Engineer: The target has a tryptophan in a loop, beside a patch of hydrophobic helix residues. The protein is a bacterial group II intron reverse transcriptase/maturase, and our design is a 78-residue helical minibinder.

Target: MTKQLKTKDKMRQRSLFVDERSLFEKLCDQSNLEAGFKAVKKNGGAPGIDGVTIKEFESRLEEELVQLQLEIASWNYKPSPVRRVEIPKPGKGAGVRLLGVPCTRDRVVQATIKLLLEPILDLTFSDHSYG

Starting binder: NRLGLTPEQRQRRVDMFRMVAGVIADLLKVIKQFGPEARRRRAERAEKVIKALMAEAREQEAEAALSNFEDLLANLYQ

Where does the binder sit?

Analyst: Its first helix runs from the target's Trp75 across Ile113 and Leu117 to Leu123. Every structure and binding effect here is a prediction, and none of these binders has been made or measured.

Engineer: The first candidate mutates the binder's Asp15 to Leu, Val23 to Ala and Arg42 to Phe. What happens?

Analyst: Computed binding goes down, and no reliable pose emerges. Val23 lies against the target's Gln110, Ile113 and Lys114, whereas Asp15 only grazes the target and Arg42 has no steady contact. Alanine may underfill that space, but the three mutations can't be separated. We keep the starting design.

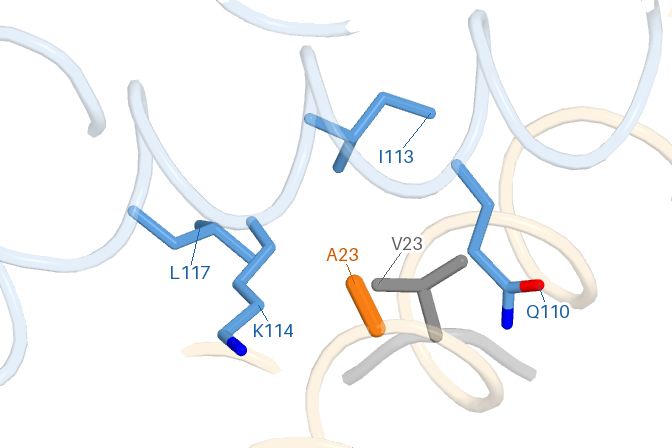
Val23 to Ala near the target's Gln110, Ile113, Lys114 and Leu117, with the old side chain gray, the new one orange and target residues blue. Each close-up shows one of several predicted models, with close polar atoms joined by dashes; the text counts only contacts that most of the models share.

Engineer: What about Met16 to Asn?

Analyst: The predicted effect is strongly negative. Met16 nestles among the target's Leu27, Ile72, Trp75 and Tyr77. A short polar amide probably can't fill that greasy pocket, and the binder's placement becomes uncertain. Methionine stays.

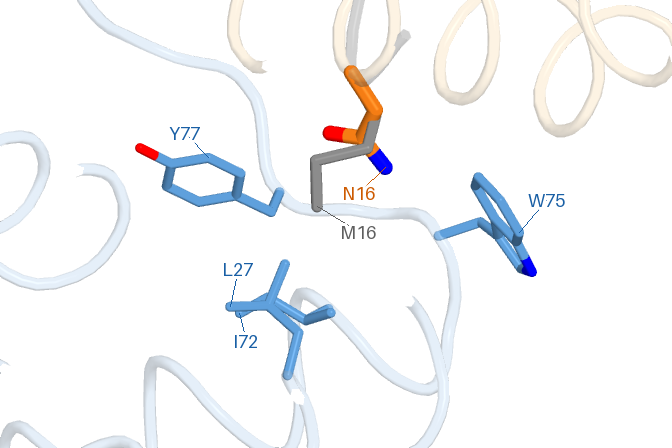
Met16 to Asn, laid onto the earlier pose, with the target's Leu27, Ile72, Trp75 and Tyr77.

Engineer: And Asp15 to Glu?

Analyst: Computed binding is essentially unchanged. Either acid just brushes the target's Lys78 and Pro79. The binder's Gln9 gains a hydrogen bond to the target's Ser74 backbone and a contact with Trp75, to no evident benefit, so we keep aspartate.

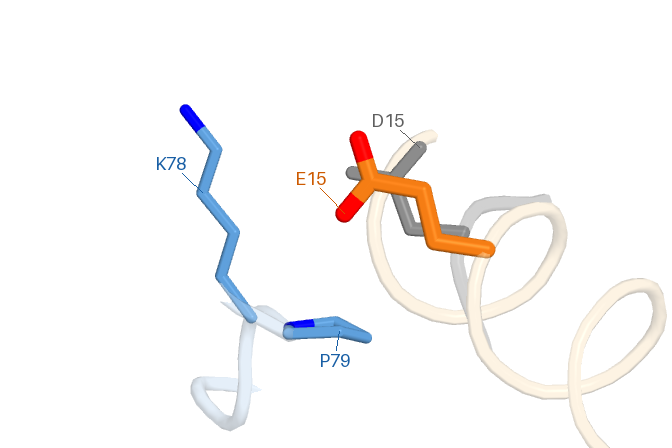
Asp15 to Glu beside the target's Lys78 and Pro79.

Engineer: How does Val23 to Tyr fare?

Analyst: Computed binding goes down sharply, with no dependable pose. Valine sits against the target's helix at Gln110, Ile113 and Lys114, where a large ring likely has no room. The mutation is dropped.

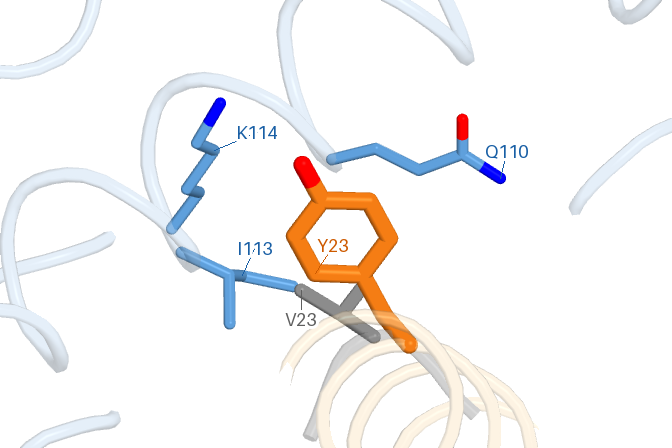
Val23 to Tyr, laid onto the earlier pose, with the target's Gln110, Ile113 and Lys114.

Engineer: In the binder's third helix, what does Leu73 to His do?

Analyst: Its predicted effect is positive, making this the best design so far. Leucine touches the target's Leu121, while histidine has no steady partner. The binder shifts, bringing its Asp15 against the target's Pro79 and its Ile31 against Phe125. Its Leu66 leaves Trp75, and its Glu70 loses a salt bridge to the target's Lys26. The benefit may come from this repositioning.

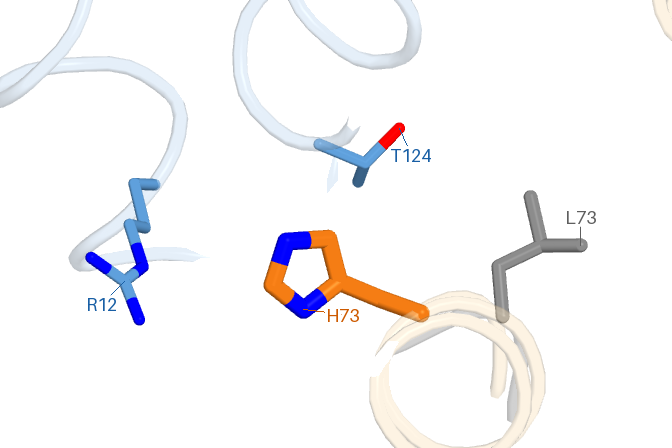
Leu73 to His, with the old binder laid onto the new pose, near the target's Arg12 and Thr124.

Engineer: With His73 in place, what about Val23 to Phe, Leu27 to Met and Ser67 to Asn?

Analyst: The predicted effect is heavily negative, and the pose is unresolved. Val23 contacts the target's Ile113 and Lys114, the binder's Leu27 meets Lys114, Glu118 and Leu121, and Ser67 has no lasting contact. Crowding at 23 would echo the tyrosine result, though it isn't isolated here. None is kept.

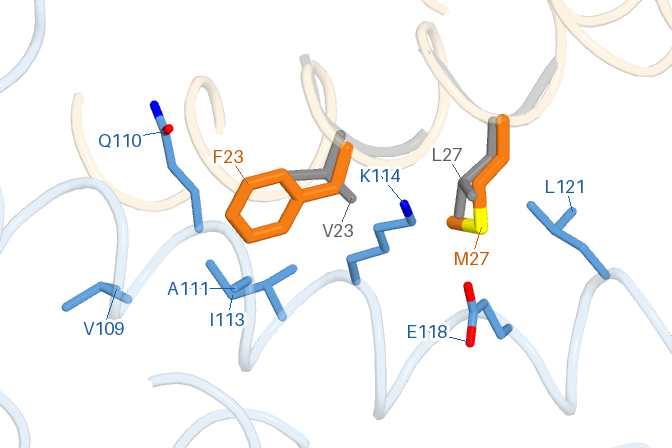
Leu27 to Met and Val23 to Phe, laid onto the earlier pose, near the target's Ile113, Lys114, Glu118 and Leu121.

Engineer: What does the binder's Arg12 to Gln give?

Analyst: Computed binding goes down. Arginine rests on the target's Trp75, Asn76 and Lys78. Glutamine removes the like-charge pairing with Lys78, yet yields no trustworthy pose. Perhaps reach along this loop matters more than the repulsion. Arginine remains.

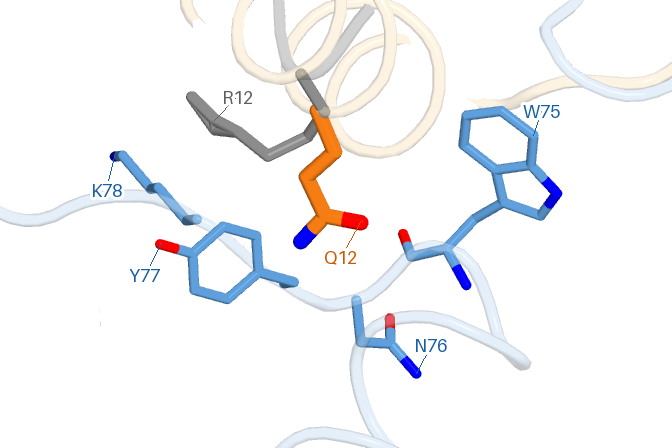
Arg12 to Gln beside the target's Trp75, Asn76, Tyr77 and Lys78.

Engineer: And the binder's Arg12 to His, Glu70 to Tyr and Tyr77 to Phe together?

Analyst: A large negative effect is predicted, without a settled pose. Histidine is shorter than the arginine lying along the Trp75 loop, and the binder's Tyr77, which touches the target's Thr124, loses its hydroxyl. Glu70 has no steady contact to lose. The cause can't be assigned, and all three are discarded.

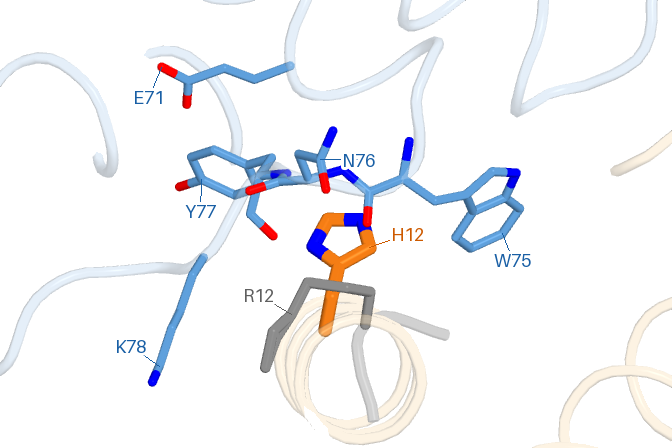
Arg12 to His near the target's Glu71, Trp75, Asn76, Tyr77 and Lys78.

Engineer: What about Ile31 to Ser, Pro36 to Thr and Arg39 to Lys?

Analyst: Computed binding holds about level. Ile31 leans on the target's Phe125, and Arg39 on Phe125 and Ser129. In a shifted pose, serine only skims Leu123 and lysine Asp122, while neither residue at 36 makes steady contact. This edge seems tolerant, but nothing is carried forward.

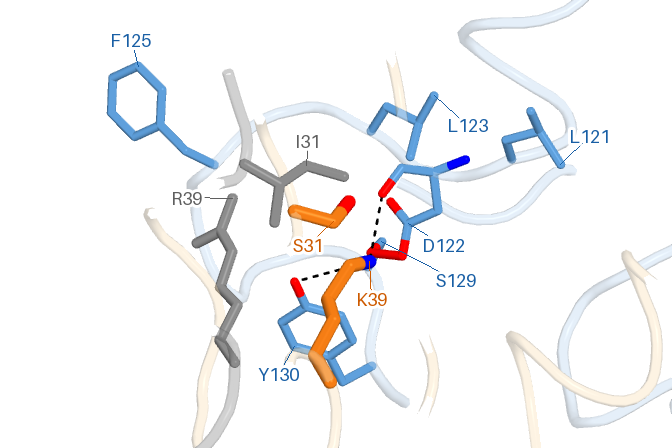
Arg39 to Lys and Ile31 to Ser near the target's Asp122, Leu123, Phe125 and Ser129.

Engineer: Suppose we reverse the charge, with Arg39 to Asp.

Analyst: The predicted effect is neutral. As the pose shifts, aspartate keeps the contact with the target's Phe125 and loses Ser129. A positive charge appears unnecessary at this second-helix position. The best design so far stands.

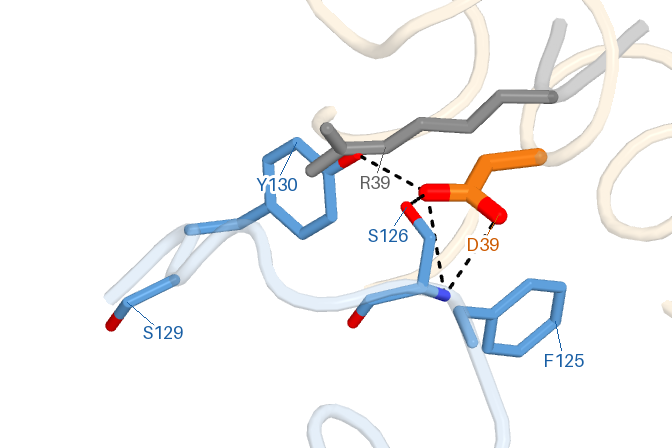
Arg39 to Asp with the target's Phe125, Ser126, Ser129 and Tyr130.

Engineer: And Arg39 to Met?

Analyst: Here computed binding goes down. Methionine gives up the target's Phe125 and Ser129 and hardly reaches Asp122. The binder moves, with its Leu27 leaving the target's Glu118 and its Ile31 leaving Phe125, although its His73 gains Ile120. Those losses may contribute, and we don't keep it.

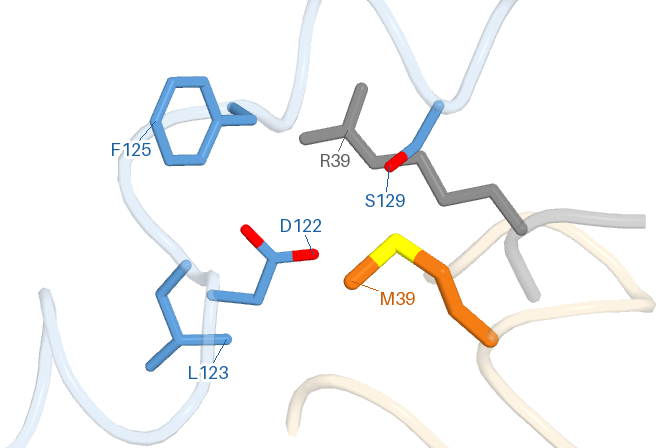
Arg39 to Met with the target's Asp122, Leu123, Phe125 and Ser129.

Engineer: How about Arg39 to Pro?

Analyst: The predicted effect is negative, so it is set aside. The pose shifts, and proline trades the target's Phe125 and Ser129 for a glancing contact with Thr124. Lacking a backbone amide hydrogen, it may also disturb the helix.

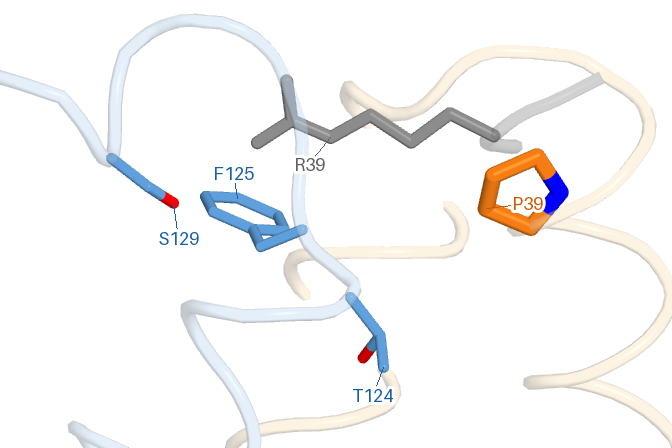
Arg39 to Pro with the target's Thr124, Phe125 and Ser129.

Engineer: What comes of Arg39 to Leu, Arg42 to Pro and Ser67 to Ile?

Analyst: Computed binding goes up, and all three enter the best design so far. Arg42 only grazes the target's Ser129, but Pro42 sets its nonpolar ring against Leu123. Neither Leu39 nor Ile67 holds a steady contact. The binder shifts, placing its Phe17 on the target's Phe24 and its Gln9 against Ser74 and Trp75, while losing contacts with the target's Glu118 and Thr124. This candidate alone can't apportion the credit.

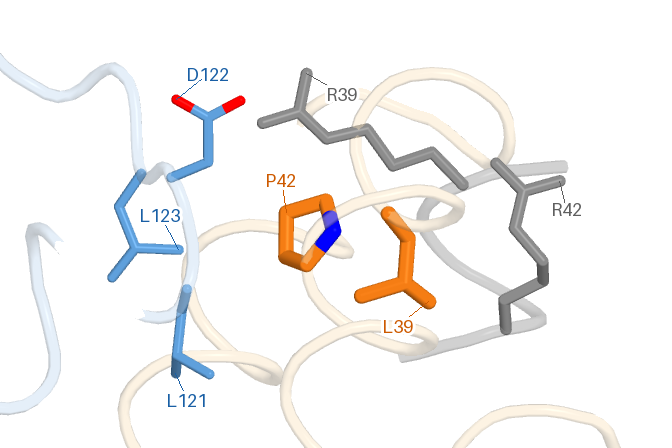
Arg42 to Pro and Arg39 to Leu, with the old binder laid onto the new pose, near the target's Leu121, Asp122 and Leu123.

Engineer: From there, what does Arg41 to Glu do?

Analyst: It has a strongly negative predicted effect. Arg41 forms a salt bridge with the target's Asp122. Glutamate makes no steady contact, and the binder adopts a different pose, plausibly because attraction has become repulsion. We keep arginine.

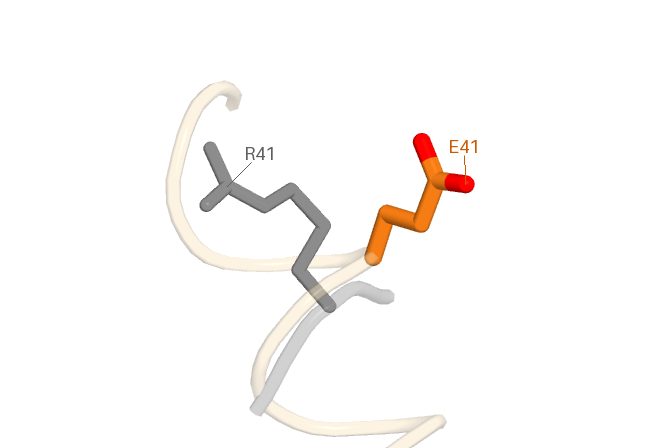
Arg41 to Glu, with the old binder laid onto the new pose and no target residue close enough to draw.

Engineer: What about the binder's Arg12 to Lys?

Analyst: Computed binding goes up, so lysine joins the best design so far. It retains the target's Asn76 and Lys78, without arginine's close like-charge approach. It leaves Trp75, as does the binder's Gln9, while the binder's Phe17 and Gln60 gain contact with that ring. Given the glutamine result, a long, slim, positively charged side chain seems to suit this spot.

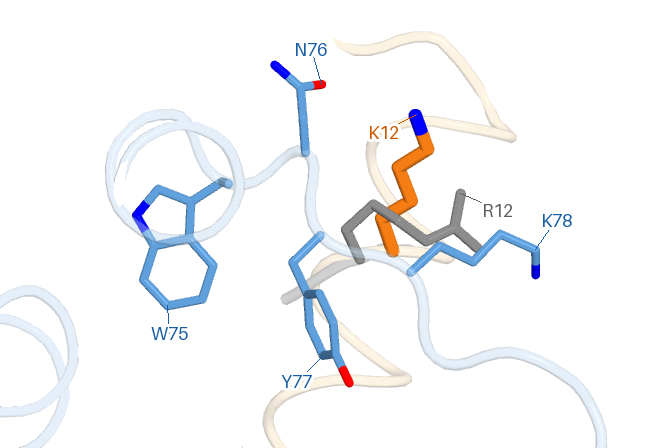
Arg12 to Lys beside the target's Trp75, Asn76, Tyr77 and Lys78.

Engineer: And Pro42 back to Arg?

Analyst: Computed binding goes down steeply, leaving no credible pose. This isolates Pro42 as important in the current design, perhaps through its fit against the target's Leu123 or its effect on the binder's backbone. Proline stays.

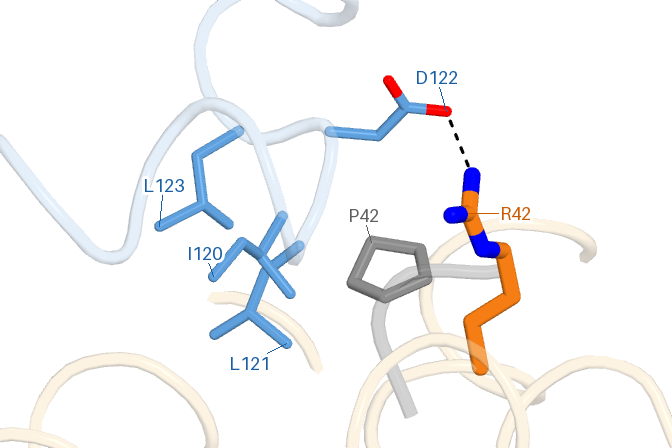
Pro42 to Arg near the target's Ile120, Leu121, Asp122 and Leu123.

Engineer: What about Leu39 back to Arg?

Analyst: The predicted effect is strongly negative, even though arginine gains a salt bridge with the target's Asp122 where leucine has no steady contact. The pose shifts and new hydrogen bonds form, but the binder's Lys12, Asp15 and Phe17 lose the target's Lys78, Pro79 and Phe24, respectively. Leucine may favor a better overall seating, and it is retained.

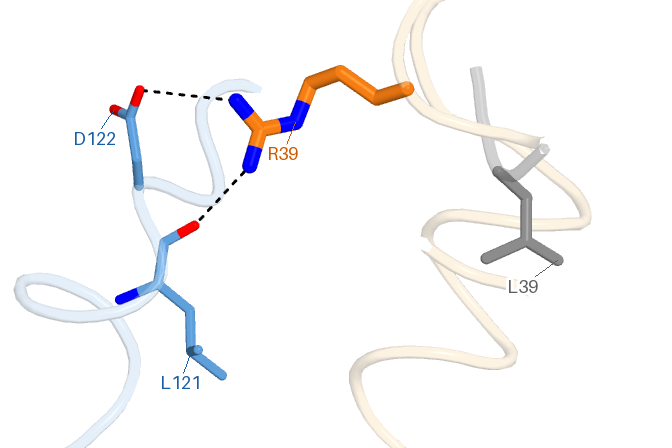
Leu39 to Arg, with the old binder laid onto the new pose, near the target's Leu121 and Asp122.

Engineer: And the binder's Leu27 to Arg?

Analyst: Computed binding goes down a long way, and no pose is well supported. Leucine lies against the target's Lys114, Leu117 and Leu123. Arginine would put a charge among those leucines and beside a lysine, a likely mismatch. It isn't kept.

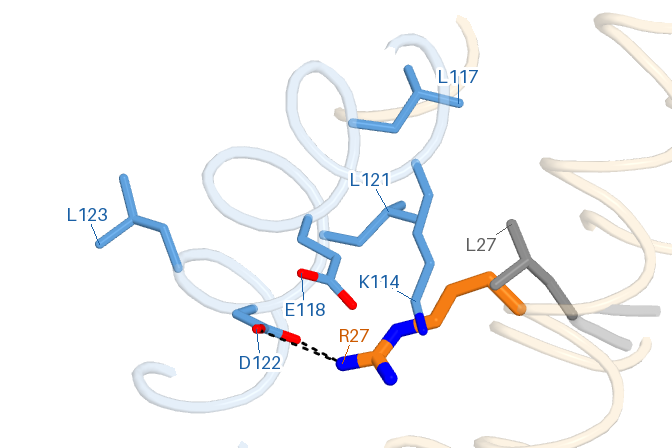
Leu27 to Arg near the target's Lys114, Leu117, Glu118, Leu121, Asp122 and Leu123.

Engineer: Which design is best overall?

Analyst: The one carrying Arg12 to Lys, Arg39 to Leu, Arg42 to Pro, Ser67 to Ile and Leu73 to His. Its predicted binding is far better than the starting design's, and its interface is modelled with confidence.

Final binder: NRLGLTPEQRQKRVDMFRMVAGVIADLLKVIKQFGPEALRRPAERAEKVIKALMAEAREQEAEAALINFEDLHANLYQ

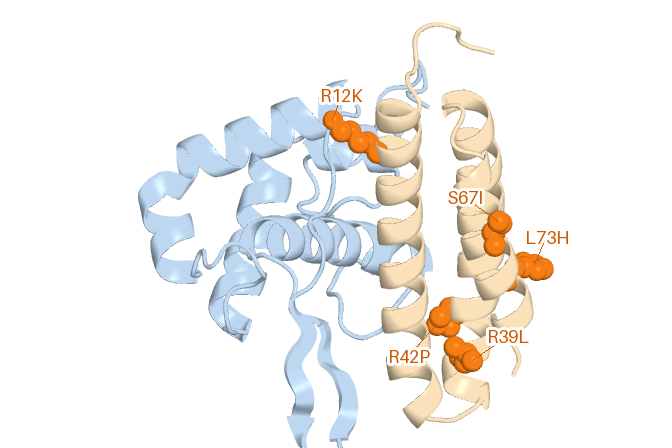
The whole final complex, with the target pale blue, the binder pale orange and side chains that differ from the start as orange spheres.

Engineer: So what does this target want from a binder?

Analyst: The predictions favor a hydrophobic stripe along the first helix. The binder's Met16 and Phe17 cover the target's Phe24 and Trp75, compact Val23 fits against Ile113 and Lys114, and the binder's Leu27 meets Leu117 and Leu123. Met19, Val20 and Ile24 complete the stripe, though no candidate varies them or Phe17.

At the edges, the predictions favor Lys12 along the target's Asn76 and Lys78, positive Arg41 opposite Asp122, and Pro42 against Leu123. Leu39 and His73 seem to help indirectly, while Ile67's contribution is unknown. They disfavor a short polar residue at 16, an aromatic ring at 23, glutamine at 12, glutamate at 41, and arginine at 27, 39 or 42 in the final design, even where that arginine adds a salt bridge.